# Side-chain edits in a minibinder against an Actinomycetes flavin oxidoreductase

The starting design was a 71-residue minibinder that laid two helices against a flavin oxidoreductase from Actinomycetes. Nothing here was measured: all structures and binding outcomes are computational predictions.

Target sequence: MSPETTTITTAPTTAPAARRPTDADGLLDRETFAALFRRHPAGVAVITLTDGIRPIGFTATSVISVSAQPAVLAFSINDTSSAWPALSRSATVTVNLLAADQRQLSTVFATSGIDRFAQVDWHQLPTGEPVLYGTAGWISGRILERVPAGGSHVVIVAADRAQLSHEEPLVYRNRTYHHLLEYEI

Starting binder: SPPTTQDVTNAYMKMMKYAKHLTKEEKYEFFEKFQELAEEYQENEEKGGPIPPELQAKMQALYDAQMKALQ

Backbone model:
């Protein structure tokens, strides 16, 4: 076992022992939970919307298919995200599934305090949501629910518009980006 | 004036679009540095306050290398 990731900047040794994986409420502590999910591979998406004035977007690795009929997807957003105020009021949203060659977009849409759209190729849907070019596909729809969960919300979307592409998906694991390879027999 | 995070990001995106002479290895090195800088900047934003001199120096070094690659 090699727990020596760059994320191990633990509290001083006078704190509870590093082998105590739960917090005061009996739930896993943040470091243990994050370490587990850091190893769990995820597709990379950029969530886009408008507040009626400007394009807004952020990187998400939490997109899931909830139902195929009716078409429903979900993703999470931290309440401290700069995109949350707009997302909390928006009627609609687009999910841009990043392509394997779009690592740079994942980083840009996770960077605070910049115009994330300044150097990005995009267009708008009739409903105003930005759509990024060159992705593995995109899905747009109406927000059904915003469900509080910890310091985050789970956003439930009824999908009504989409486009598929032939591009292979971008995958994220261990703070590193990957592309998929077929499993050999 | 020292480059802002926006300046570094814009230069990175332009470099990836237009600096066709870069090798695959060079593009990867730029990507790694850009990602590390973005993560450090995010952590600093969560703390608040001014950009630390060490972070500003990294931003300057990366920006200078990006601008050179665009020449």
């Amino acid at each position: 076992m090699s727990p020596e990731t760059t994320t191990i900047t633990t509290a001083p040794t006078t704190a509870p022992a590093a082998r105590r994986p739960t917090d005061a409420d009996g739930l896993l502590d943040r470091e243990t939970f994050a370490a587990l999910f850091r190893r769990h591979p995820a597709g990379v998406a950029v969530i886009t919307l408008t507040d009626g004035i400007r394009p807004i977007g952020f990187t998400a690795t939490s997109v899931i298919s909830v139902s195929a009929q009716p078409a429903v997807l979900a993703f999470s957003i931290n309440d401290t995200s700069s995109a949350w105020p707009a997302l909390s009021r928006s009627a609609t949203v687009t999910v841009n599934l990043l392509a394997a060659d779009q690592r740079q977009l994942s980083t840009v849409f996770a960077t605070s305090g910049i115009d994330r759209f300044a150097q990005v190729d995009w267009h708008q849907l009739p409903t105003g949501e930005p759509v990024l070019y060159g992705t593995a596909g995109w899905i747009s729809g109406r927000i059904l629910e915003r469900v509080p969960a910890g310091g985050s919300h789970v956003v439930i979307v009824a999908a009504d518009r989409a486009q598929l592409s032939h591009e292979e998906p971008l995958v994220y694991r261990n703070r590193t980006y990957h592309h998929l390879l077929e499993y050999e027999i | 004036s020292p480059p802002t995070t926006q300046d570094v990001t814009n230069a990175y995106m332009k470099m990836m679009k237009y600096a066709k002479h870069l090798t695959k290895e060079e593009k990867y090195e730029f990507f790694e540095k850009f990602q590390e800088l973005a993560e450090e900047y995010q952590e600093n934003e969560e703390k608040g306050g001014p950009i630390p001199p060490e972070l500003q120096a990294k931003m300057q070094a990366l920006y200078d290398a990006q601008m050179k690659a665009l020449q």

On binder helix 1, T5, Q6 and T9 gathered around the target's loop residue I114, and Q6 hydrogen-bonded to the backbone of target D115. Binder Y12 and M13 met the target helix at Q104, while N10, M13 and K14 lay against target Q119. Binder K17 formed a salt bridge with target D121.

On helix 2, Y28 and F31 rested on target R103, F34 covered target T107 and V108, and Y41 and Q42 reached target S112.

## Q35F

In terms of predicted binding, Q35F made the binder inferior to the starting design. Q35, on helix 2, had only grazed target T107, R175 and Y177. The variant could not be placed reliably, so its contacts offered no explanation, though a rigid ring may fit poorly there.

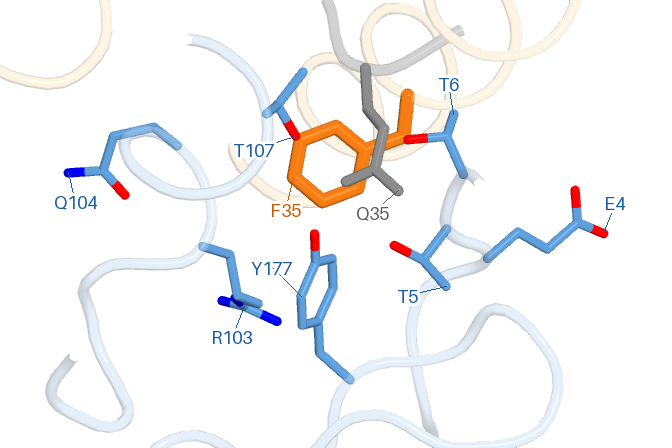
Q35F near target R103, Q104, T107 and Y177, with the old side chain in gray, the new one in orange and target residues in blue. Here and below, any dashes link polar atoms that lie close in one sampled model; the text goes by what most predictions agree on, which may be fewer bonds.

## Q6V

The binder was next modified through Q6V, and its predicted affinity fell. Q6 had rested against target I114 and D115 and hydrogen-bonded to the D115 backbone. Valine's side chain cannot make that bond, which is a plausible cause, although the variant's pose was uncertain.

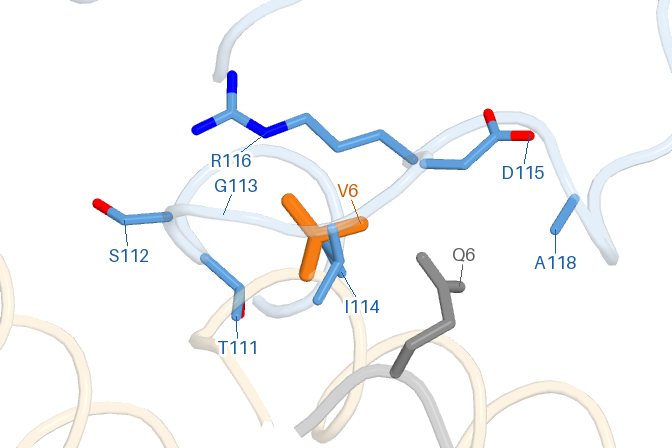
Q6V laid onto the earlier design's pose, beside target I114, D115 and their neighbors.

## Y28D

For the Y28D variant, binding was expected to be far stronger than the running best's. Tyrosine had simply leaned on target R103, whereas aspartate formed a salt bridge with it, and binder F31 gained contact with target Q104. A compact negative side chain apparently suited the positive arginine better than a ring did. This design became the running best.

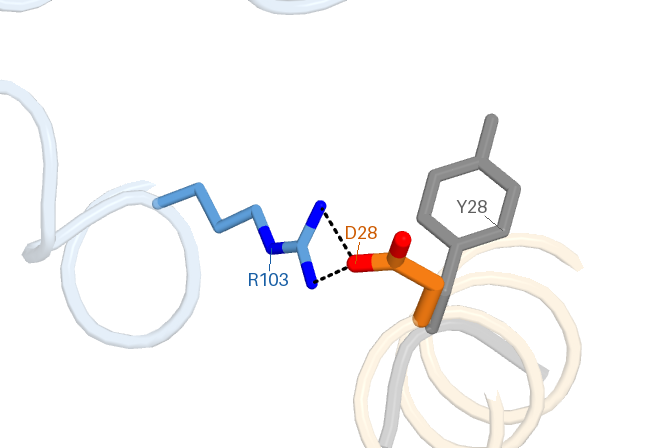
Y28D beside target R103.

## K17E and Q35M

Following K17E and Q35M, the modelled complex was far less stable. K17 had paired with target D121, and Q35 had skimmed target T107, R175 and Y177. No dependable pose emerged for the variant. Putting glutamate opposite aspartate could turn attraction into repulsion, but neither edit was tested alone.

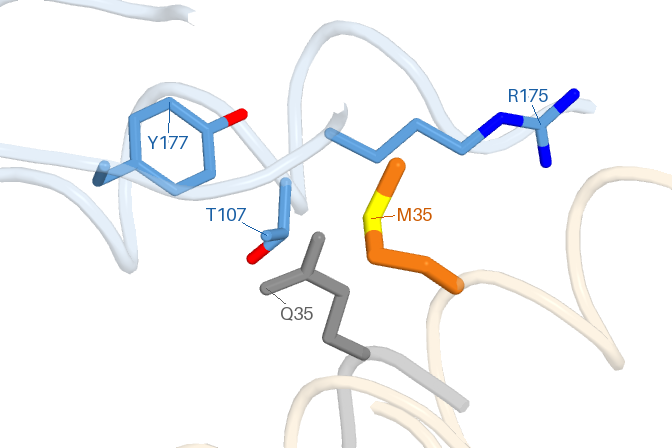
Q35M with target T107, R175 and Y177.

## F31W

The predicted interface after F31W was about as stable as before. Tryptophan kept phenylalanine's contacts with target R103, Q104 and Y177 and added T107. Elsewhere, binder Q35 gained a hydrogen bond to target T107, and binder Y41 touched target T111 and bonded to the S112 backbone. Binder F34, however, lost target V108. The gains and the loss may have offset each other, and F31 stayed.

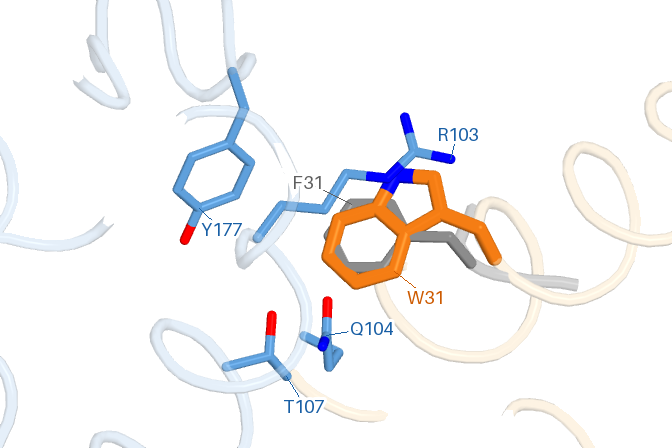
F31W among target R103, Q104, T107 and Y177.

## N10L and D28E

When N10L and D28E went into the binder, computed affinity fell sharply. N10 had lain against target Q119, and D28 had held the salt bridge to target R103. Glutamate keeps the charge but reaches farther, while leucine removes a polar amide, so either could have spoiled the fit. The variant had no trustworthy pose, and the two effects could not be separated.

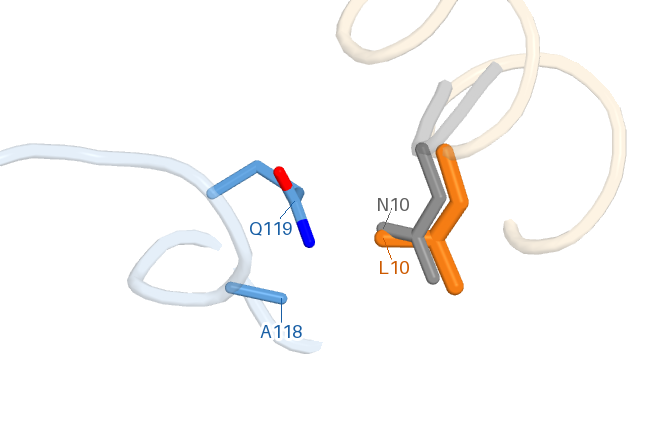
N10L beside target A118 and Q119.

## K14S

K14S left the binder inferior to the running best in predicted binding. Lysine had stretched along target Q119, which serine scarcely reached. The shorter side chain probably gave up useful contact with this loop.

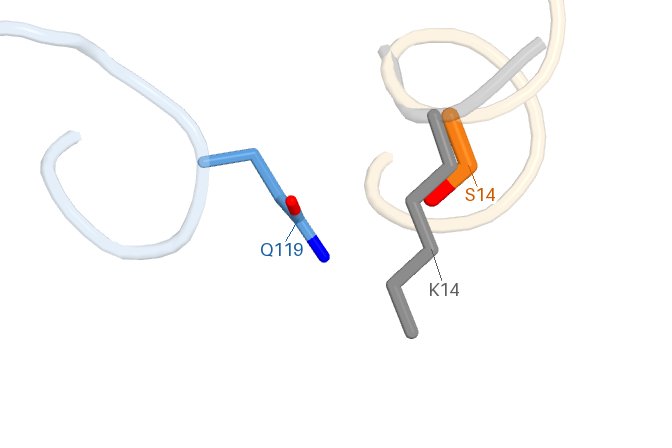
K14S beside target Q119.

## Q6I

With the binder modified through Q6I, predicted affinity dropped steeply, and the pose was unresolved. Like valine, isoleucine cannot replace glutamine's hydrogen bond to the target D115 backbone. Both also branch close to the main chain, which helices tend to disfavor, so either property might have contributed.

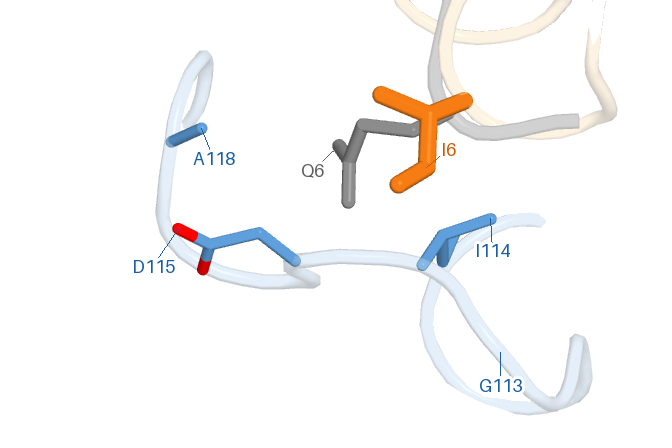
Q6I with target G113, I114, D115 and A118.

## K17G and Y41L

For the variant with K17G and Y41L, binding was expected to be weaker than the running best's. K17 had bridged to target D121, and Y41 had only brushed target S112. Neither replacement kept a consistent contact. The lost charge pair, glycine's flexibility within a helix or the missing tyrosine ring could each have mattered.

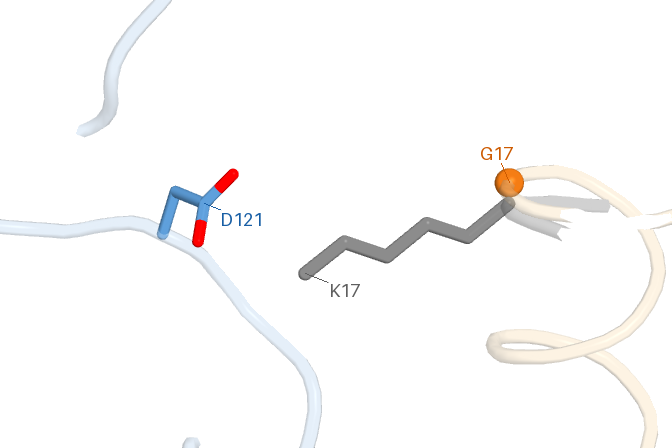
K17G beside target D121.

## Y12F

Following Y12F, the modelled complex was about equally stable. Both rings sat against target Q104, suggesting that the tyrosine hydroxyl contributed little at this helix 1 position. The running best kept Y12.

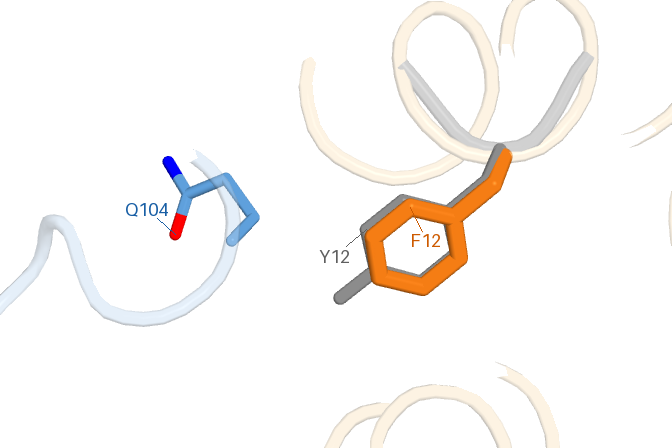
Y12F beside target Q104.

## F31V

The interface after F31V was predicted to be less stable. Phenylalanine had spanned target R103, Q104 and Y177, but valine reached only R103. Together with the tolerated tryptophan, this suggested that the position needs a side chain large enough to reach both the target's helix and its neighboring strand.

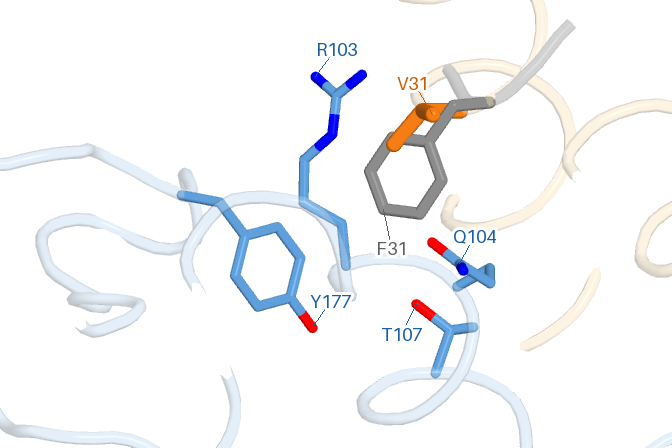
F31V among target R103, Q104, T107 and Y177.

## K14R

When K14R went into the binder, computed affinity held. Arginine lay against target Q119 as lysine had. Since serine had fared worse, length seemed useful here, although a role for the shared positive charge could not be excluded. K14 was retained.

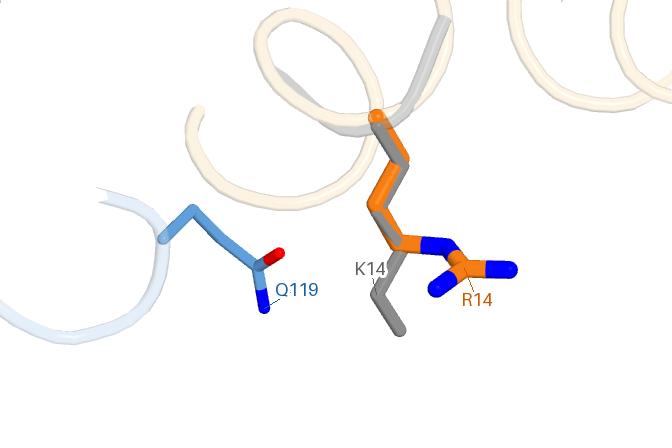
K14R beside target Q119.

## Q6Y and F31W

In terms of predicted binding, Q6Y with F31W made the binder far inferior to the running best. No reliable pose showed what became of the Q6 contacts with target I114 and D115, or the F31 contacts around target R103. F31W alone had been neutral, which pointed to Q6Y, at least in this pairing. Tyrosine does not branch near the main chain, so losing glutamine's fit and hydrogen bond was the simplest explanation common to Q6V, Q6I and Q6Y.

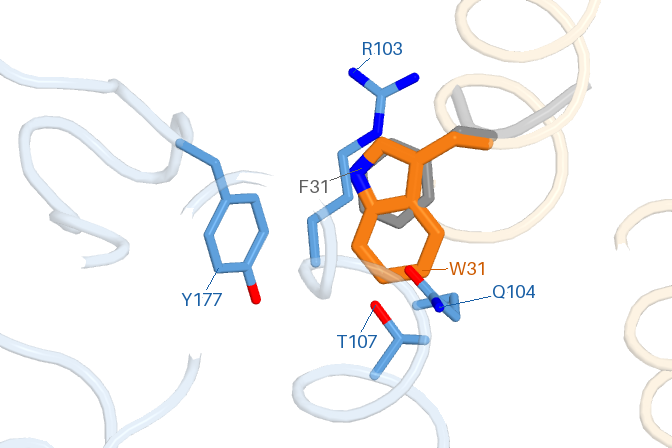
F31W laid onto the earlier design's pose, with target R103, Q104, T107 and Y177.

## T5M and M16L

The binder was modified through T5M and M16L, both on helix 1, and its predicted affinity rose. M5 kept threonine's contact with target I114 and extended to T111. L16 settled against target Q104, where M16 had made no lasting contact. Binder Q42 also gained a hydrogen bond to the target S112 backbone.

Added packing at both sites may have helped, but neither edit could be credited alone. Both joined D28 in the running best.

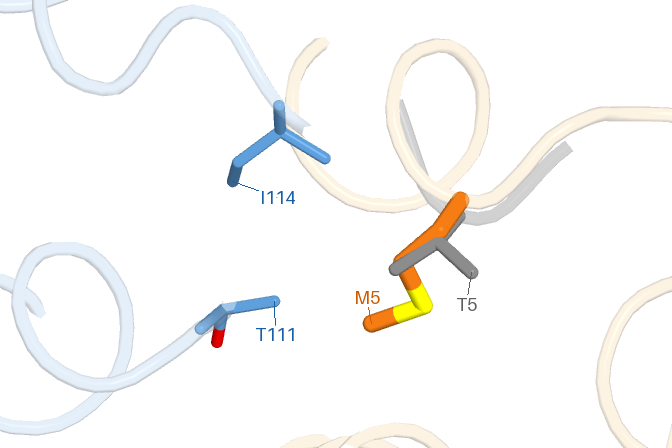
T5M with target T111 and I114.

## Q42N

For the Q42N variant, binding was expected to be stronger than the running best's. Glutamine had hydrogen-bonded to both the side chain and the backbone of target S112. Asparagine kept those bonds and added one to the backbone of target A110. Being one methylene shorter, it probably positioned its amide better where the target helix gives way to a loop. The edit was carried forward.

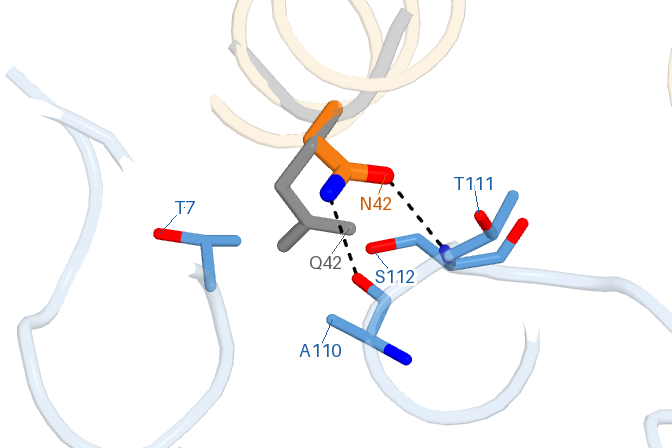
Q42N with target A110, T111 and S112.

## L16R

Following L16R, the modelled complex was about as stable as before. Arginine preserved leucine's packing against target Q104 and added hydrogen bonds to that residue and to the backbone of target D101. The cost of ordering a flexible, charged side chain and stripping away its water may have cancelled the gain. L16 stayed.

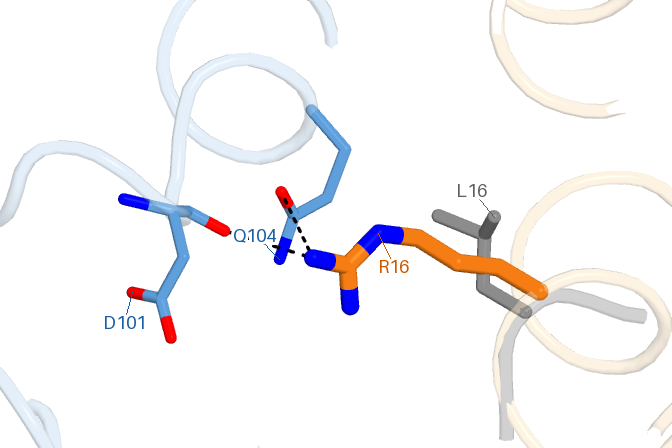
L16R with target D101 and Q104.

## The overall best design

The best design carried T5M, M16L, Y28D and Q42N. Its interface was modelled with confidence, and it was predicted to bind far better than the start.

Final binder: SPPTMQDVTNAYMKMLKYAKHLTKEEKDEFFEKFQELAEEYNENEEKGGPIPPELQAKMQALYDAQMKALQ

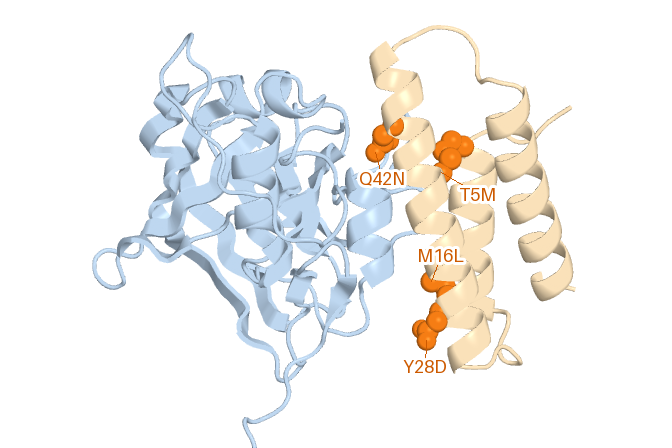
The whole final complex, with the target in pale blue, the binder in pale orange and the side chains that differ from the start as orange spheres.

## What this target wants from a binder

On helix 2, the predictions favored aspartate at binder position 28 opposite target R103, the largest gain from a single edit. They also favored a large aromatic at 31, reaching from target R103 to Y177, and asparagine at 42, bonding to target A110 and S112. Between these, binder F34 covered target T107 and V108, though it was never varied.

On helix 1, they favored glutamine at 6 for the target D115 backbone, and lysine or arginine at 14 beside target Q119. Methionine at 5 and leucine at 16 helped as a pair. Around target Q104 there was some latitude, with tyrosine or phenylalanine serving at 12 and leucine or arginine at 16.

The predictions argued against branched hydrophobic or aromatic replacements for binder Q6, small side chains at 14 or 31, and phenylalanine at 35. Replacing K17, or combining N10L with D28E, also looked risky. Those warnings came only from paired edits, however, and the K17 salt bridge was not among the final design's contacts. Extra contacts alone were a poor guide, since F31W and L16R both added some without improving predicted binding.